# Designing a minibinder for a Bacteroidales cyclase family protein

The target is a cyclase family protein from Bacteroidales.

Target sequence: MKLHIDLDSSYPAYEWLEKQADKIGARGHFGTHIDCYSKTPSENNYNLPVFILDCREGMPTLNEAKKLPSLEGQALLLYTDNLNQNDYGSKAYFNDMDTSLSMDILEEILKANPQLILIDSYGIGRHGEHHQSLDVRCEQSDCFVIENILVKPEMISEIRQIQVSFDLDYPSTGKPCEVTYSK

Starting binder: MKVEEIDFELPVSLLLIRFRSLVAKFNRNASNSSFSKSSKSKKADKEIKKIKKKIKDFVEELAEITDDDEKAKLTEESVEEFQEGFDKVEELL

Here is the predicted structure of the unmutated complex.
């Protein structure tokens, strides 16, 4: 059961967009991908239990982050509903929902020791150097961020385990990945 | 060939991702005293500032265009210029 999105010839203007992404040198960040700015994961896959944090009413506050249980050996899924509400790549997807975290909130999340942070949005940071500094901070704790998954509300009670696979040697700071879930 | 509505926010977001990655690489190299004092470091910093301004100008110009064919042409031309700018900085890093 799939959480990654399919971008192929059925996506509007796919060939044009893929060409621009390639010329920009950011093709690995097109679609569902794992960010690897300063470090690369030690293996080409994950199979982890997942803790889901419901973020539809907003990203976690500092106090909410402090209340997280230990996530050692687990993934954290930040469920925003952004990609379910807004088409991938649209103006609304990037602009209508703020799914960013402040650094102090991220530090509290990382104290819980998740191996992955997955988000059904453009990322955990919105602008400039701050976005990448958040991802790099995760990587310093051997935690990697996966962006642009599609989570529908009816899936939430069924997502118990997630599987991720990607090419470790993909030559980019973003590596396209397949993401699936099981009960 | 079918003309489909293009999501022009995608190229912009990808440019910002690539630009941020380039800046991060520069900052990592600049923490090395040998590089931070070099003429390559000064040239790279200057080129990065030019690219940042060009991205801002591109986003502003794109927002004022209503015709998708014009937006696509601007994007293609701008991406070519950004690719050249990124290559220049990478050679200095």
């Amino acid at each position: 059961m799939k959480l990654h999105i399919d971008l192929d010839s059925s996506y509007p203007a796919y060939e044009w967009l893929e060409k621009q992404a390639d010329k920009i040198g950011a093709r690995g960040h097109f679609g569902t991908h794992i960010d690897c700015y300063s470090k690369t994961p030690s293996e080409n896959n994950y199979n982890l239990p997942v803790f889901i944090l419901d973020c539809r009413e907003g990203m976690p506050t500092l106090n909410e982050a402090k209340k997280l249980p230990s996530l050692e050996g687990q993934a954290l899924l930040l469920y925003t509903d952004n990609l379910n509400q807004n088409d991938y790549g649209s103006k609304a997807y990037f602009n209508d929902m703020d799914t960013s975290l402040s650094m102090d909130i991220l530090e509290e999340i990382l104290k819980a020791n998740p191996q992955l942070i997955l988000i059904d949005s453009y990322g955990i940071g919105r602008h400039g150097e701050h976005h990448q500094s958040l991802d790099v901070r995760c990587e310093q704790s051997d935690c990697f961020v996966i962006e642009n998954i599609l989570v529908k509300p009816e899936m939430i009670s069924e997502i118990r385990q997630i599987q991720v696979s990607f090419d470790l040697d993909y030559p980019s700071t973003g590596k396209p990945c397949e993401v699936t879930y099981s009960k | 060939m079918k003309v489909e509505e293009i999501d022009f926010e995608l190229p912009v977001s990808l440019l910002l991702i690539r630009f941020r990655s380039l800046v991060a690489k520069f900052n990592r190299n600049a923490s090395n005293s040998s590089f931070s004092k070099s003429s390559k470091s000064k040239k790279a910093d200057k080129e990065i500032k030019k690219i940042k301004k060009k991205i801002k100008d591109f986003v502003e110009e794109l927002a004022e265009i209503t015709d998708d064919d014009e937006k696509a042409k601007l994007t293609e031309e701008s991406v070519e210029e950004f690719q050249e700018g990124f290559d220049k900085v990478e050679e200095l890093l």

All structures and effects described here come from computational predictions of the binding interface, not from measurements.

## 1. I6K

How does predicted affinity change with the binder mutation I6K?

It rises. In the binder's first helix, I6 rests against target A13 and W16, whereas lysine hydrogen-bonds to target Y11, suggesting that a long polar side chain suits this spot. Binder V3 also gains contact with W16, and binder D7 with A13. This variant becomes the best design so far.

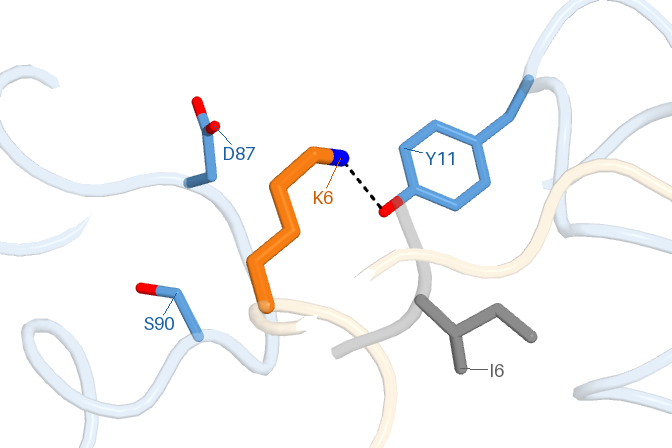
I6K near target Y11, D87 and S90, with the old binder overlaid on the new pose (old side chain gray, new orange, target residues blue). In every panel, a dashed line is a polar contact in that particular model; the text follows the consensus of the predictions, so the two can differ.

## 2. E9Q, A72V, E76I

What do E9Q, A72V and E76I together do to the modelled strength of the complex?

They weaken it greatly, leaving no reliable pose. Beforehand, binder E9 touches target S90, K91 and F94, while A72 and E76 in the fourth helix meet target W16. Isoleucine cannot make E76's hydrogen bond to that tryptophan, but no single mutation can be blamed. All are discarded.

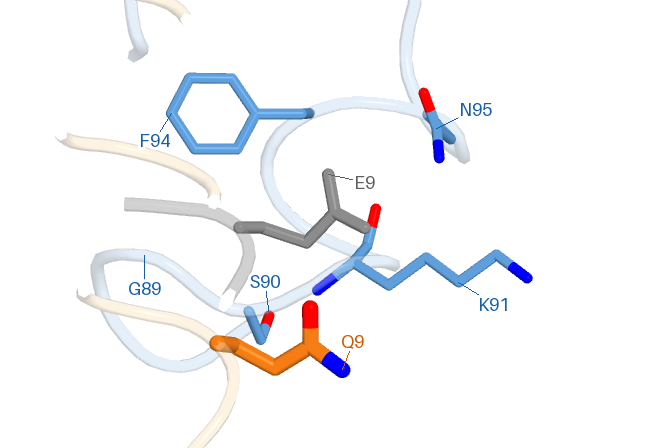
E9Q with target G89, S90, K91, F94 and N95.

## 3. A72E

Assume A72E is introduced. Is binding predicted to drop?

Yes, sharply. Alanine lies against target W16, but glutamate finds no lasting partner. The binder shifts, losing the hydrogen bond from its K6 to target Y11 and its contacts with target A13 and S90. A charged group may be poorly accommodated beside the tryptophan ring. A72 stays.

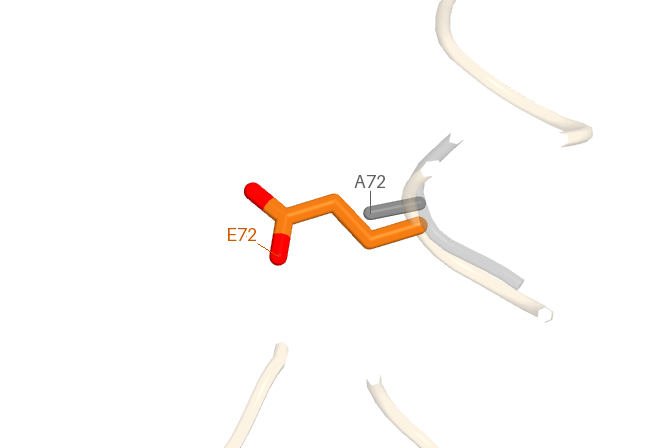
A72E, with the old binder overlaid on the new pose and no target residue near enough to draw.

## 4. I17Q, R20K, Q83N

Do I17Q, R20K and Q83N make the binder bind better in the model?

No, predicted binding is far worse. Binder Q17 adds a hydrogen bond to target H29, K20 moves from target G128 to Y37, and N83 hydrogen-bonds to the backbone of target K23. Binder F8 loses target W16, but the contacts do not explain so large a decline. The variant is dropped.

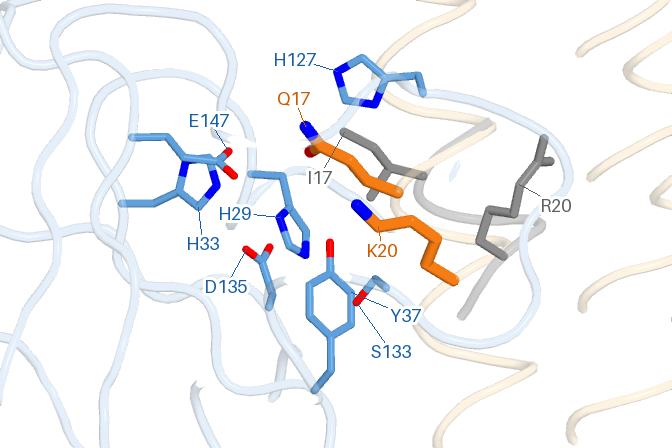
I17Q and R20K with target H29, H33, Y37, H127, S133, D135 and E147.

## 5. V3A, L10Y, A72Y

If we make V3A, L10Y and A72Y, do we lose predicted affinity?

No, it is about the same, though the pose differs. Binder L10 nestles among target L17, F30, Y88, G89 and F94. The larger tyrosine instead meets target H29, H127 and H131 and hydrogen-bonds to the Y122 backbone. Binder positions 3 and 72 both leave target W16. The tie therefore says little about fit in the original pose, and nothing is kept.

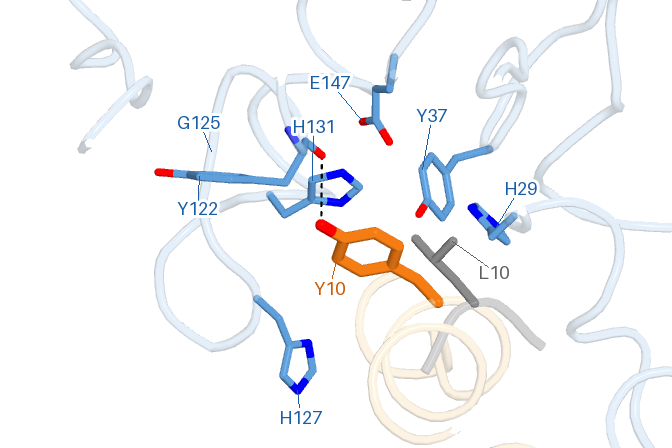
L10Y with target H29, Y37, Y122, G125, H127, H131 and E147, the old binder overlaid on the new pose.

## 6. E9D, L14I

Describe the change in predicted affinity resulting from E9D and L14I.

It falls steeply, and the model cannot place the binder with confidence. Aspartate shortens binder E9, which reaches target S90, K91 and F94. Isoleucine branches closer to the backbone than binder L14, which fits against target A21, A26 and H29. Either change could spoil the fit, and both are discarded.

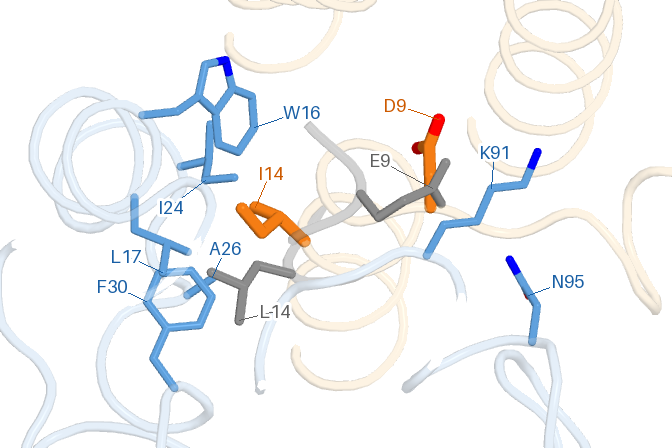
L14I and E9D with target W16, L17, I24, A26, F30, K91 and N95.

## 7. R20N, N27K

What do R20N and N27K do to the predicted strength of the complex?

They strengthen it. Further along the binder's first helix, N20 keeps arginine's contact with target G128. Position 27, previously without a consistent partner, now forms a salt bridge with target E129. The charge pairing may help, as may the smaller residue at 20, but their effects cannot be separated. Both join the best design so far.

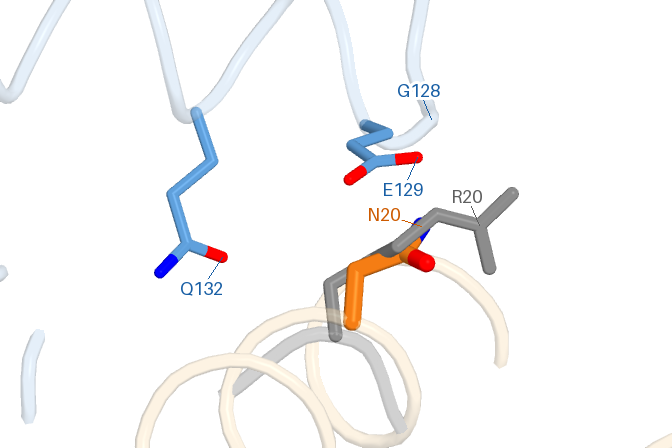
R20N with target G128, E129 and Q132.

## 8. V3I, P11V, I17S

Suppose V3I, P11V and I17S are introduced. Is binding predicted to drop?

No, it is predicted to rise. Binder I3 stays on target W16, and V11 keeps W16 while trading target L17 for Q20. Binder S17 retains target H29 but gives up H127. Replacing proline restores a backbone hydrogen-bond donor and may steady the first helix, although the gain belongs to the trio. All are carried forward.

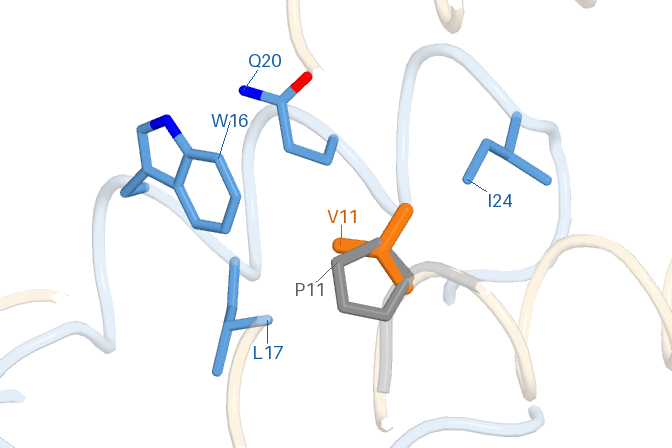
P11V with target W16, L17, Q20 and I24.

## 9. E9Q, L10I, A63D

Do E9Q, L10I and A63D improve predicted binding?

No, it stays about the same. Binder Q9 keeps target K91 and F94, while I10 exchanges target F94 for F30. In the third helix, D63 forms a new salt bridge with K91, yet the set brings no net gain and is not adopted.

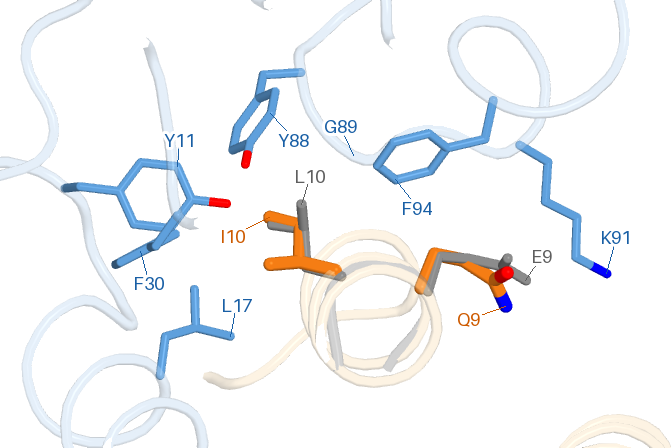
L10I and E9Q with target Y11, L17, F30, Y88, G89, K91 and F94.

## 10. K2L, L16R, A63D

If we make K2L, L16R and A63D, does the model show a loss of affinity?

No, predicted affinity is maintained. Binder position 2 only grazes target P12 and A13 either way, and R16 takes over leucine's contact with target H127. Salt bridges appear from binder D63 to target K91 and from binder K27 to target E129, perhaps offset by lost contacts with target G25 and G128. The best design so far stands.

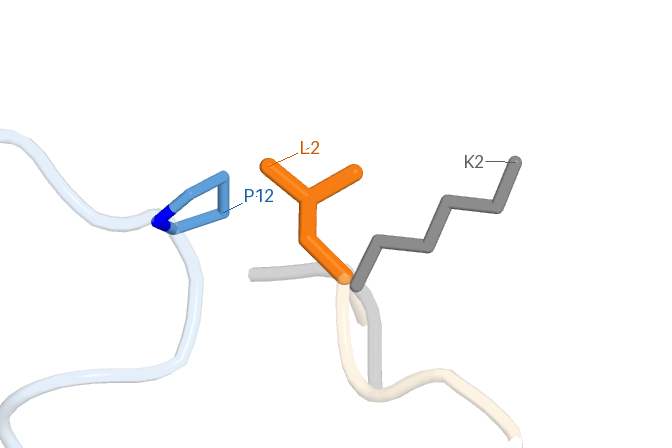
K2L with target P12.

## 11. N20H

How does predicted affinity respond to N20H?

It falls. Binder N20 touches target Y37, G128 and Q132 and hydrogen-bonds to the G128 backbone. Histidine preserves that bond but loses Y37. Binder A24 also loses Y37, and binder F86 loses target I24. The rigid ring may fit this loop region less snugly than asparagine, which is retained.

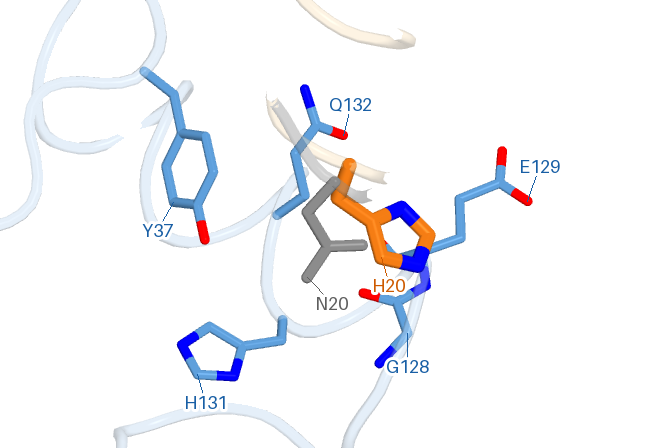
N20H with target Y37, G128, E129, H131 and Q132.

## 12. S17A, S39G

What do S17A and S39G do to the computed strength of the complex?

Nothing notable. Alanine at binder position 17 touches target H29 just as serine does, so the hydroxyl appears dispensable. Binder position 39 has no persistent target contact in either form. Neither mutation is kept.

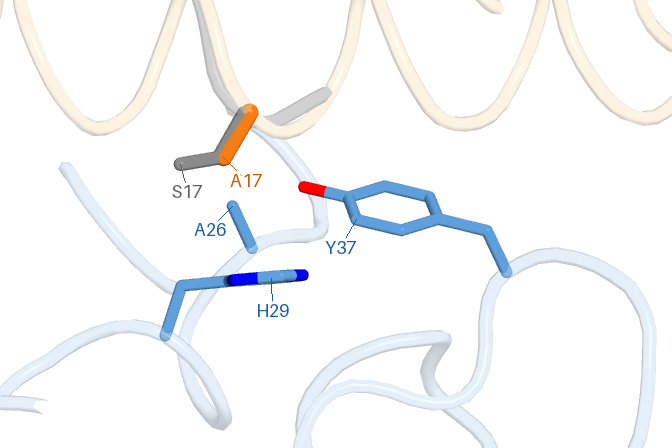
S17A with target A26, H29 and Y37.

## 13. K2L, L10I

Assume K2L and L10I are introduced. Is binding expected to drop?

No, it is predicted to stay level. Binder position 2 remains peripheral. I10 again swaps target F94 for F30 while holding L17, Y88 and G89, so this largely hydrophobic pocket seems to accept either isomer. The variant is set aside.

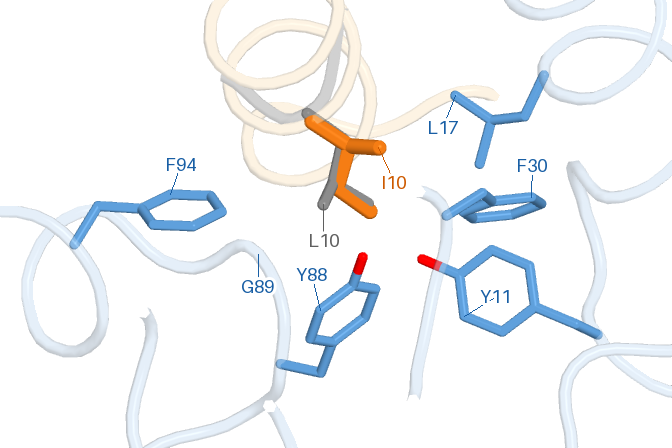
L10I with target Y11, L17, F30, Y88, G89 and F94.

## 14. E76N

Does E76N make the binder bind better in the prediction?

No, predicted binding is about the same. Binder E76 both lies against target W16 and hydrogen-bonds to it. Asparagine gives up the packing but hydrogen-bonds to W16 and target Q20, apparently an even trade that needs no negative charge. E76 remains.

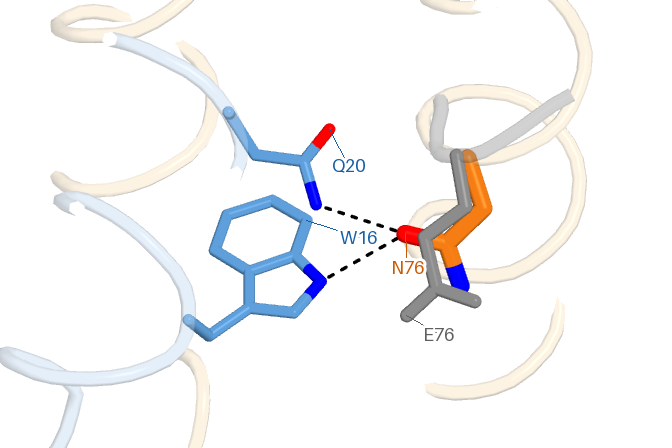
E76N with target W16 and Q20.

## 15. K2L, L16R, E80D

If we make K2L, L16R and E80D, do we lose predicted affinity?

No, it holds. Binder positions 2 and 16 keep their partners. The shorter D80 no longer rests against target K23 but preserves the salt bridge, suggesting either acid can serve. Binder N20's hydrogen bond to target G128 disappears without evident cost. Nothing is carried forward.

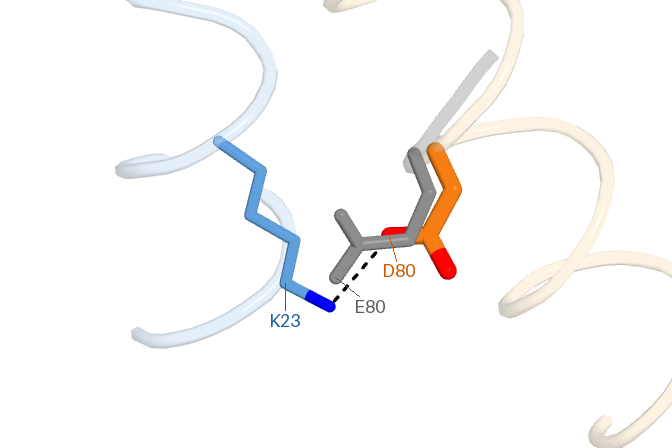
E80D with target K23.

## 16. E9Q, L16R

Describe how E9Q and L16R change predicted affinity.

It holds steady. Binder Q9 still meets target K91 and F94, and R16 still meets target H127. Glutamine has glutamate's length without its charge, so reach may matter more than charge at position 9. The pair is not adopted.

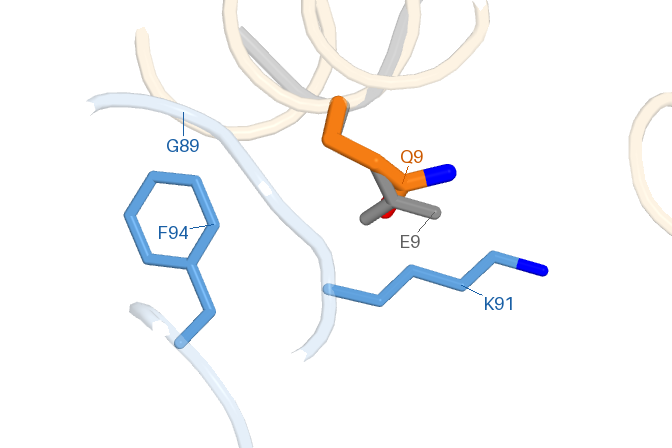
E9Q with target G89, K91 and F94.

## 17. L16R

What does L16R alone do to the modelled strength of the complex?

Very little. Both side chains lie against target H127, probably because arginine's hydrocarbon stem can stand in for leucine. Binder V23 loses target E129 with no clear penalty. L16 stays.

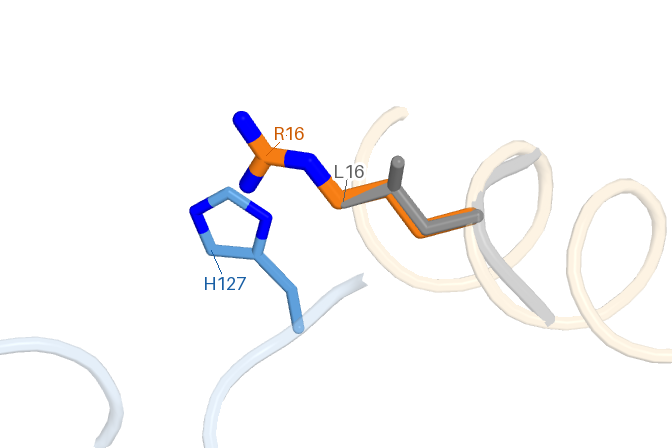
L16R with target H127.

## The best design and what the target wants

The best design overall is variant 8, carrying V3I, I6K, P11V, I17S, R20N and N27K. It is predicted to bind far better than the starting design, with a confidently modelled interface.

Final binder: MKIEEKDFELVVSLLLSRFNSLVAKFKRNASNSSFSKSSKSKKADKEIKKIKKKIKDFVEELAEITDDDEKAKLTEESVEEFQEGFDKVEELL

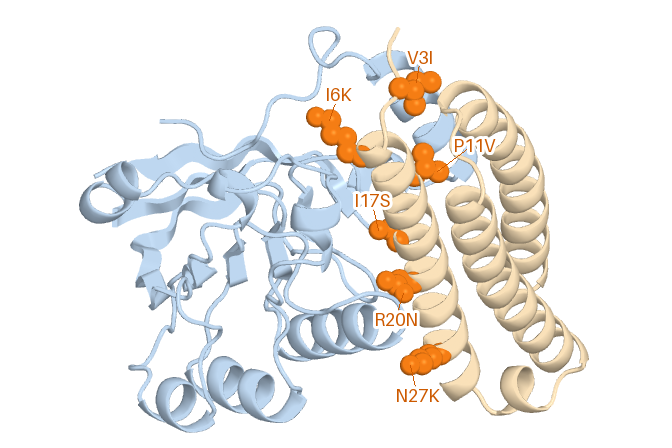
The whole final complex, with the target pale blue, the binder pale orange and side chains that differ from the start as orange spheres.

The binder's first and fourth helices carry most of the interface. The predictions favor surrounding target W16 with nonpolar groups from binder I3, F8, V11 and T75, plus a hydrogen-bonding glutamate or asparagine at 76. They favor leucine or isoleucine at binder position 10, in the pocket by target L17 and Y88, while binder L14 and L15 cover the patch from target A21 to F30.

Among polar contacts, the predictions favor lysine at binder position 6 near target Y11, glutamate or glutamine at 9 near target K91, and an acid at 80 opposite target K23. Small residues suit binder position 17 beside target H29, and asparagine suits 20 beside target Y37 and G128. K27 arrives in a favorable pair, but its salt bridge comes and goes. Binder positions 2 and 16 are tolerant.

The predictions argue against A72E and N20H individually, and against the combinations E9Q/A72V/E76I, I17Q/R20K/Q83N and E9D/L14I, in which the culprits remain unresolved. An added hydrogen bond or salt bridge does not by itself ensure better predicted binding.